Designing a minibinder against a bacterial AAA domain-containing protein

The target is a bacterial AAA domain-containing protein, or possibly one domain of it.

Target sequence: MQERTIKQALHYLAAKYPVVTVTGPRQSGKTTLCRMTYPDRKYVNLEAPDVRQFAIDDPRGFLAECREGAILDEIQRTPDLLSHLQPMVDEDPNPGRFILTCSQQFNFREALSQSLAAGPAC

Starting binder sequence: QEEEEEELEELEEKVKMVIMFLLASPEVEEEAEEILKESPDILAIPTNPKNATPEEVAKMVRKMLRKKLQ

All structures and binding effects described here are predicted by computation, not measured in a laboratory.

The first mutant puts phenylalanine in place of the binder's Lys16 and asparagine in place of Ala58. It comes out far behind the starting design, our initial reference, in the prediction. In the reference, Lys16 lies against the target's Pro18 and Val89 and forms a backbone hydrogen bond with its Val19, while Ala58 touches its Tyr12. The mutant has no reliable placement, so either edit could be responsible.

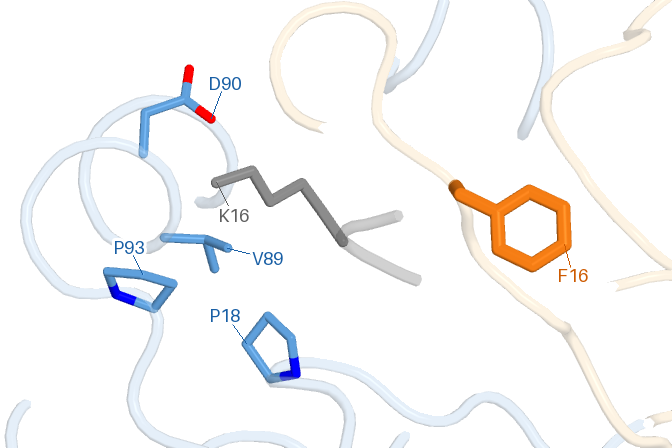
Phenylalanine in place of Lys16, overlaid on the reference pose near target Pro18 and Val89, with the old side chain gray, the new one orange and target residues blue. Only one of the repeated predictions is pictured each time, with dashes for its possible hydrogen bonds; the text goes by what most predictions agree on, which may be fewer bonds.

With glutamine in place of Glu12 and aspartate in place of Lys16, the binder is far less likely to bind, by the model. Glu12, in the first helix, normally forms a salt bridge with the target's own Lys16 and a hydrogen bond with its Tyr17. Glutamine cannot supply that charge, and aspartate may sit poorly against nonpolar neighbors, but no dependable complex emerges to check this.

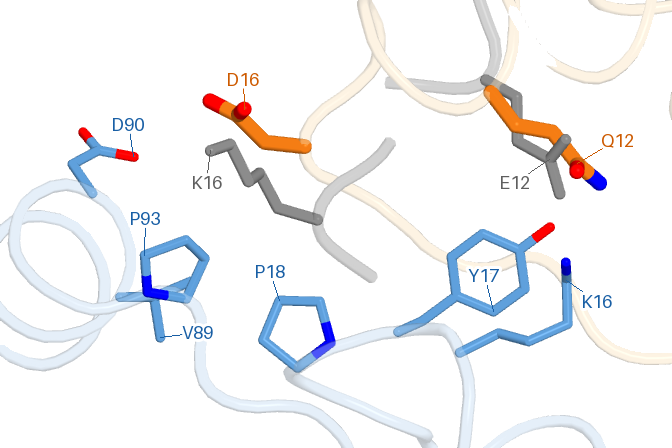
Glutamine in place of Glu12 and aspartate in place of Lys16, overlaid on the reference pose near target Lys16, Tyr17 and Pro18.

Arginine in place of Lys16, with serine in place of Phe21, has a strongly negative predicted effect. The model cannot settle on a placement. Arginine keeps the positive charge but has a bulkier tip, while serine removes a ring that rests on the target's Thr23 from the binder's first strand.

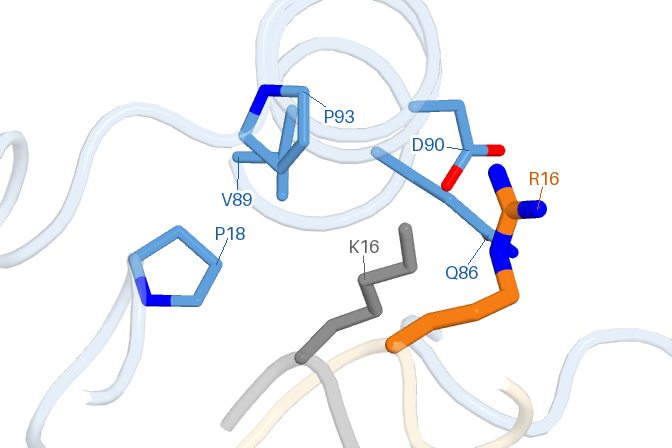
Arginine in place of Lys16, overlaid on the reference pose near target Pro18, Val89 and Asp90.

Leucine in place of both Val15 and Met20 leaves the prediction about level. Leu15 still touches the target's Tyr17. Leu20 loses the target's Leu10 but keeps Leu13 and the backbone hydrogen bonds to Thr21 and Thr23. Preserving strand pairing and hydrophobic character probably explains the tolerance. The reference stays.

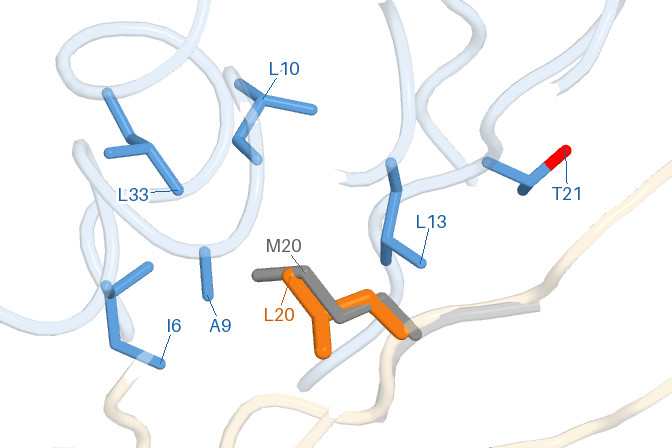
Leucine in place of Met20, with target Ile6, Leu10, Leu13 and Thr21.

Tryptophan in place of Glu31 and tyrosine in place of Ser39 are computed to be very unfavorable. Glu31, in the second helix, only grazes the target's Arg109, and the loop residue Ser39 has no lasting target contact. The old contacts do not explain why the mutant lacks a trustworthy pose.

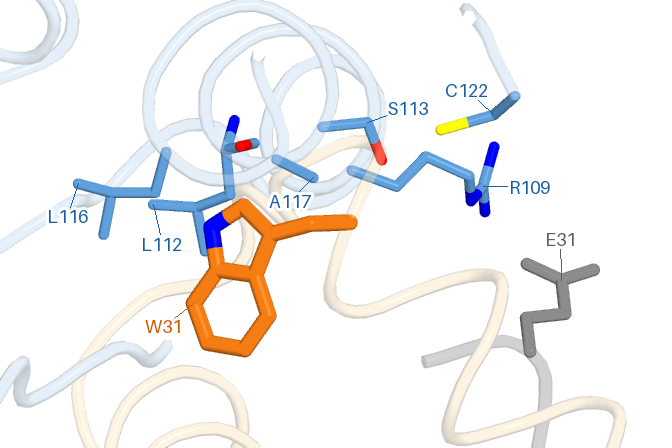
Tryptophan in place of Glu31, overlaid on the reference pose near target Arg109, Leu112 and Ser113.

Next come aspartate in place of Glu31 and methionine in place of Ile42, and this mutant falls far behind in the prediction. Its placement is uncertain. Ile42, on the second strand, normally meets the target's Leu116, and flexible methionine may support that contact less well than branched isoleucine. The shortened acid could also contribute.

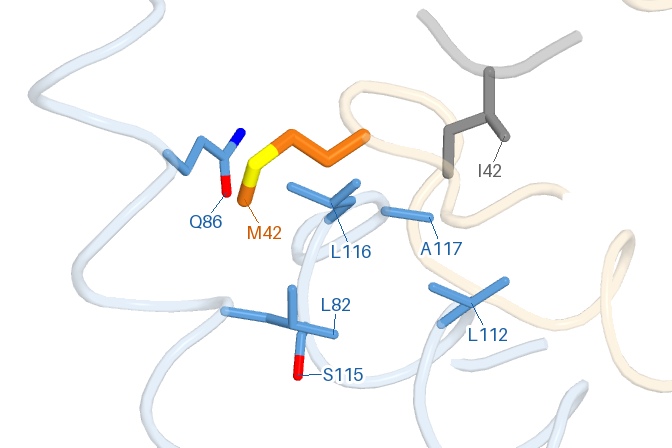
Methionine in place of Ile42, overlaid on the reference pose near target Leu112 and Leu116.

The predicted effect of tryptophan in place of Glu12 and tyrosine in place of Phe21 is strongly negative. No convincing complex forms in the model. Tyrosine merely adds a hydroxyl to the ring beside the target's Thr23, whereas tryptophan eliminates the salt bridge to its Lys16, making that edit the likelier cause.

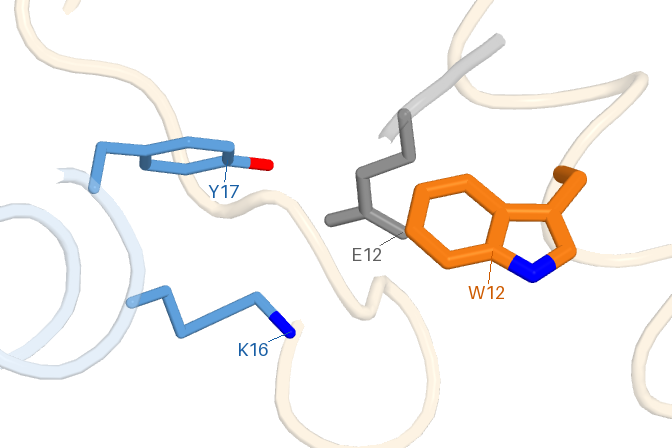
Tryptophan in place of Glu12, overlaid on the reference pose near target Lys16 and Tyr17.

Phenylalanine in place of Met17, with alanine in place of Leu23, comes out ahead in the prediction. On the first strand, Phe17 keeps the target's Val19 and trades Leu112 and Leu116 for Gln86. Ala23 gives up a contact with the target's Pro25, while the binder's Met20 and Leu22 both gain the target's Ile6. The ring may seat the strand better, though the edits share the credit. This mutant becomes the reference, carrying both forward.

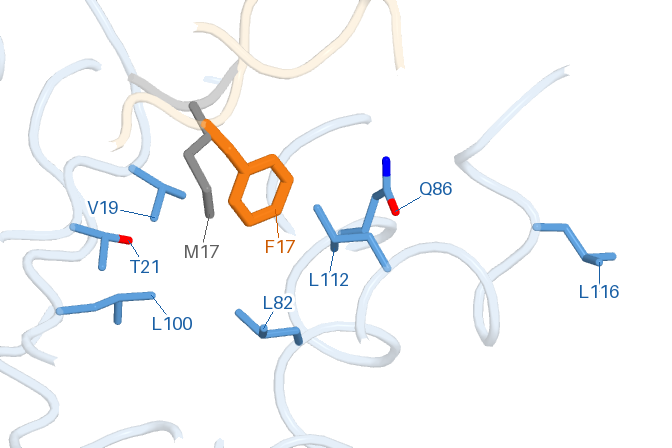
Phenylalanine in place of Met17, with target Val19, Gln86, Leu112 and Leu116.

A mutant with glutamine in place of Phe21 and serine in place of Pro49 is less likely to bind, by the model. Gln21 only brushes the target's Thr23, while Ser49 makes closer contact with its Gln2 and Ile6 than proline does. That gain may not repay the loss of the ring or of proline's loop stiffness.

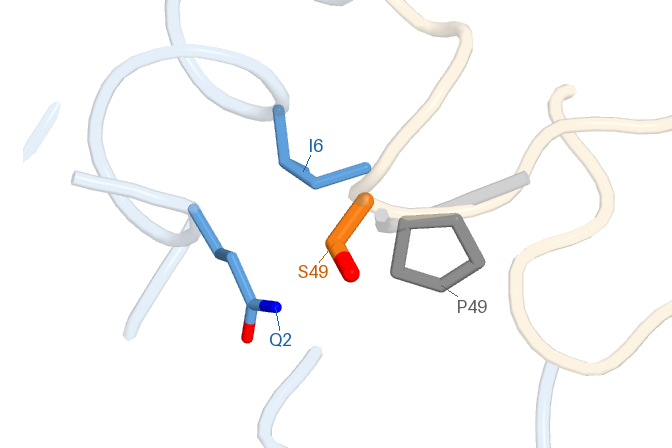
Serine in place of Pro49, with target Gln2 and Ile6.

Phenylalanine in place of Val18 and tyrosine in place of Ala52 are computed to be highly unfavorable. Phe18 keeps valine's contacts with the target's Leu13 and Tyr17 and its backbone bonds to Val19 and Thr21. Tyr52 loses the target's Ile6 and scarcely reaches Thr5, both of which alanine touches. The rings may be too large for these sites.

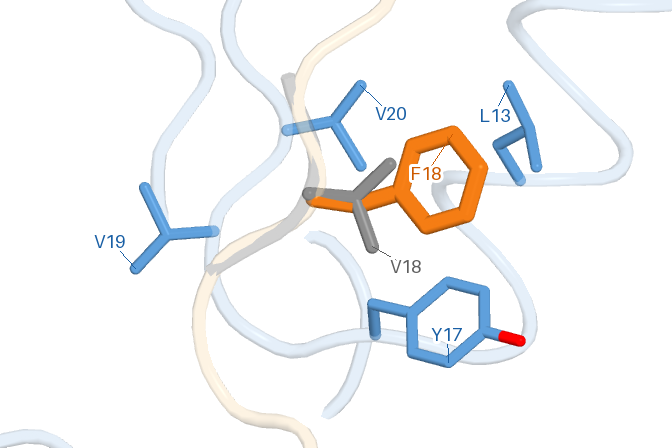
Phenylalanine in place of Val18, with target Leu13, Tyr17, Val19 and Val20.

Asparagine in place of Asp41, with serine in place of Ala52, comes out behind in the prediction. Ser52 retains the target's Thr5 and Ile6. Asn41 removes a negative charge near the target's Asp90, but loses the hydrogen bond to its Gln86, which may outweigh the relief. The binder's Glu38 also loses its packing against the target's Arg109.

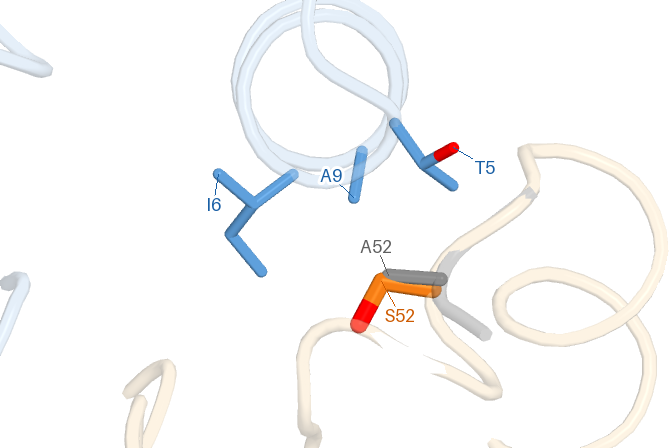
Serine in place of Ala52, with target Thr5, Ile6 and Ala9.

With tryptophan in place of Glu12 and isoleucine in place of Ala58, the predicted effect is strongly negative. Trp12 touches the target's Lys16 and still hydrogen bonds to Tyr17, but the salt bridge is gone, and packing seems a poor substitute. Ile58 keeps the target's Tyr12, though the neighboring Val57 in the binder's third helix loses it.

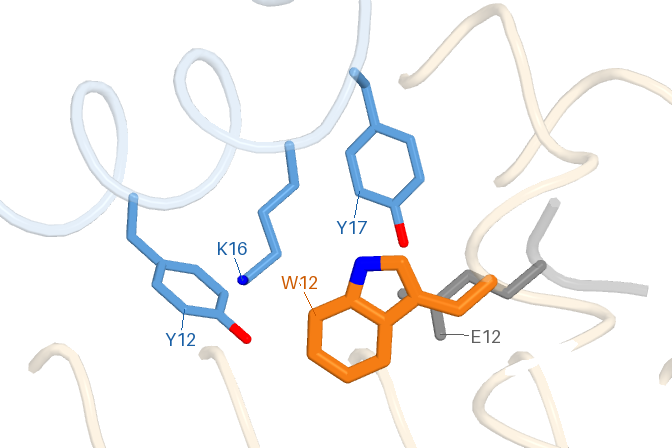
Tryptophan in place of Glu12, with target Tyr12, Lys16 and Tyr17.

Leucine in place of Glu38 and glutamine in place of Asp41 make the binder more likely to bind, by the model. Leu38, in the second helix, exchanges a salt bridge with the target's Arg109 for packing on Leu112 and Ser113. The loop residue Gln41 hydrogen bonds to both the target's Gln86 and Asp90, replacing a like-charge encounter with an attraction. Glutamine is longer than asparagine, which may explain its better reach. The binder's Phe17 also gains the target's Leu85 and Val89. Both edits carry forward in the new reference.

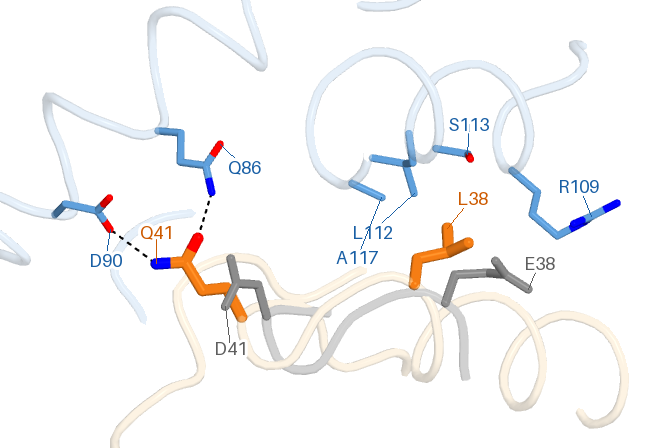
Leucine in place of Glu38 and glutamine in place of Asp41, with target Gln86, Asp90, Arg109, Leu112 and Ser113.

Tyrosine in place of Phe21, with glutamine in place of Pro54, makes little predicted difference. Tyr21 keeps a ring against the target's Thr23, and position 54, in the third helix, shifts from the target's Gln8 to Tyr12. Some packing slips elsewhere at little apparent cost. The reference is unchanged.

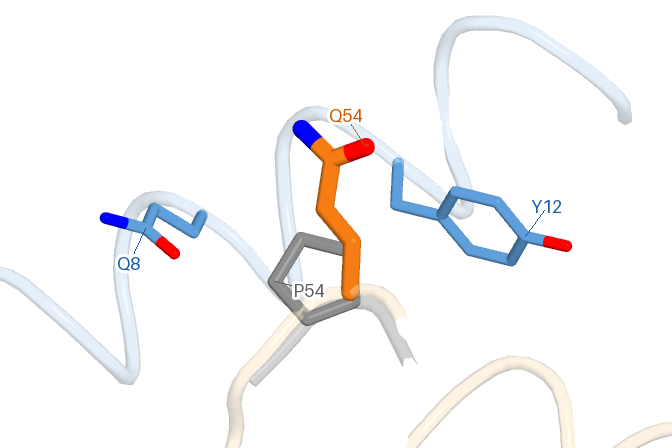
Glutamine in place of Pro54, with target Gln8 and Tyr12.

Isoleucine in place of Glu12 and methionine in place of Phe21 put the binder far behind in the prediction. It has no reliable pose. Isoleucine's side chain can neither pair with the target's Lys16 nor hydrogen bond to its Tyr17, and methionine removes the ring at Thr23, so both edits are suspects.

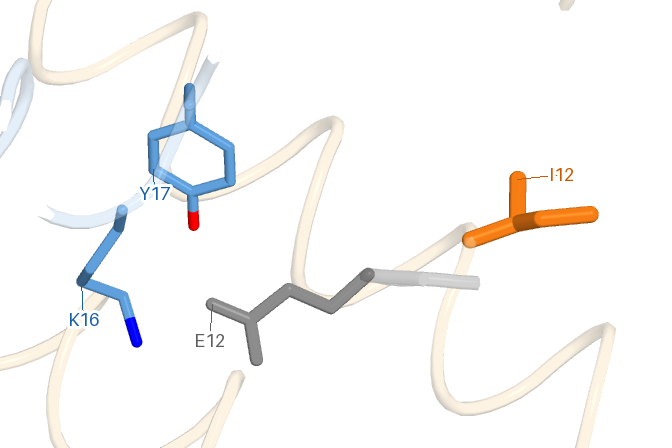
Isoleucine in place of Glu12, overlaid on the reference pose near target Lys16 and Tyr17.

Tyrosine in place of Phe21, now with alanine in place of Pro54, is computed to be roughly neutral. Tyr21 again rests on the target's Thr23. Ala54 touches the target's Tyr12 and makes a backbone hydrogen bond to its Gln8. Position 54 appears permissive, and the reference stands.

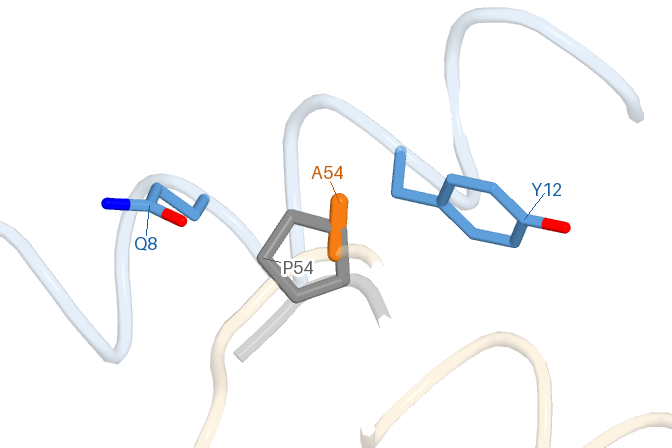
Alanine in place of Pro54, with target Gln8 and Tyr12.

Arginine in place of Leu22 and glutamine in place of Ala52 make binding far less likely, by the model. Leu22 normally nestles among the target's Ile6, Val22, Lys30 and Leu33, with a backbone bond to Thr23. The mutant docks differently, with Arg22 at the target's Val19 and Gln86, and Gln52 making no stable contact. A charged group probably suits leucine's largely nonpolar site poorly.

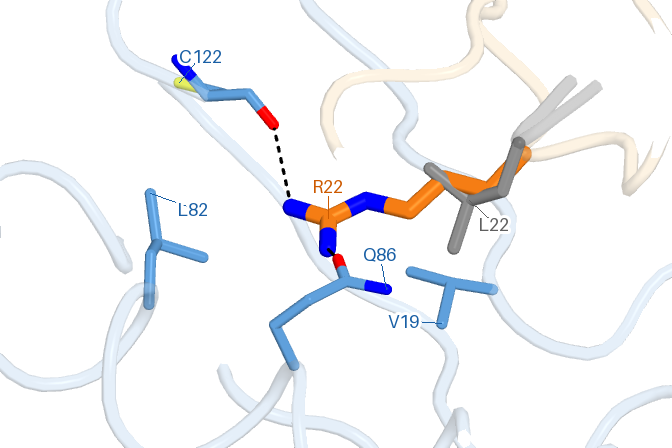
Arginine in place of Leu22, with the old binder overlaid on the new pose near target Val19, Leu82 and Gln86.

Tryptophan in place of Lys16, with aspartate in place of Phe17, has a strongly negative predicted effect. The model finds no secure placement. Lys16 normally touches the target's Pro18 and Pro93, and Phe17 lies among its Val19, Leu85, Gln86, Val89 and Leu116. Burying an acid in that mostly hydrophobic patch should be costly, and tryptophan may crowd the prolines.

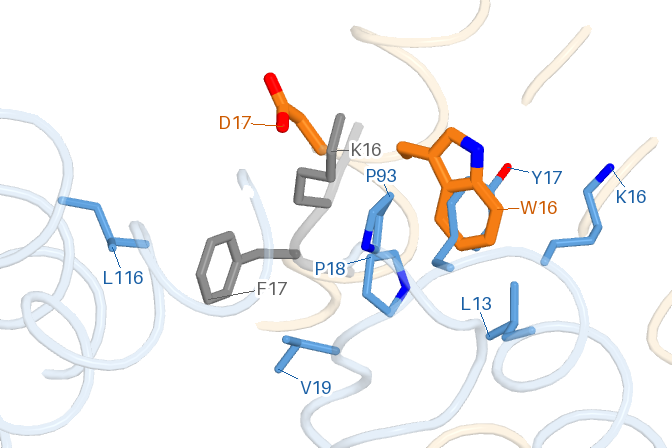
Tryptophan in place of Lys16 and aspartate in place of Phe17, overlaid on the reference pose near target Pro18, Val19, Pro93 and Leu116.

The best design overall carries Phe17, Ala23, Leu38 and Gln41. It comes out far ahead of the start in the prediction, with a confidently modelled interface.

Final binder sequence: QEEEEEELEELEEKVKFVIMFLAASPEVEEEAEEILKLSPQILAIPTNPKNATPEEVAKMVRKMLRKKLQ

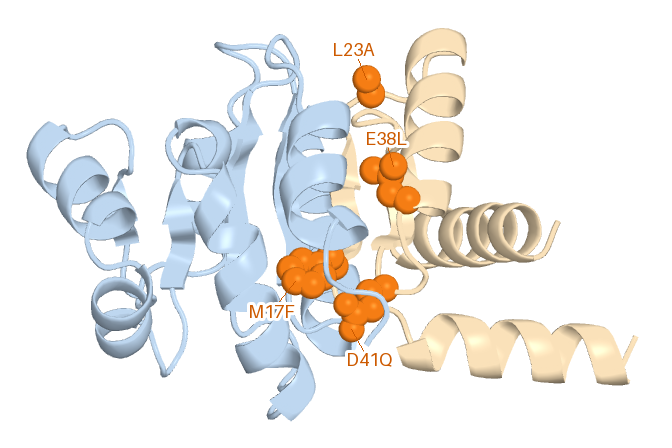
The final complex, with the target pale blue, the binder pale orange and side chains that differ from the start as orange spheres.

The predictions favor a binder whose residues 16 to 22 pair by backbone hydrogen bonds with the target's strand from Val19 to Thr23. Along this stretch they favor phenylalanine at 17, valine at 18, methionine or leucine at 20, an aromatic ring at 21 and leucine at 22. Around it, they favor glutamate at 12 for the target's Lys16 and Tyr17, lysine at 16, leucine at 38 for the target's Leu112, glutamine at 41 for its Gln86 and Asp90, and isoleucine at 42 for its Leu116. Alanine suits 52 and 58, while 54 tolerates variety.

The predictions argue against removing the acid at 12, putting charges at 17 or 22, and adding bulk at 18, 52 or 58. Because every mutant combines two edits, these preferences are inferences that single edits would need to confirm.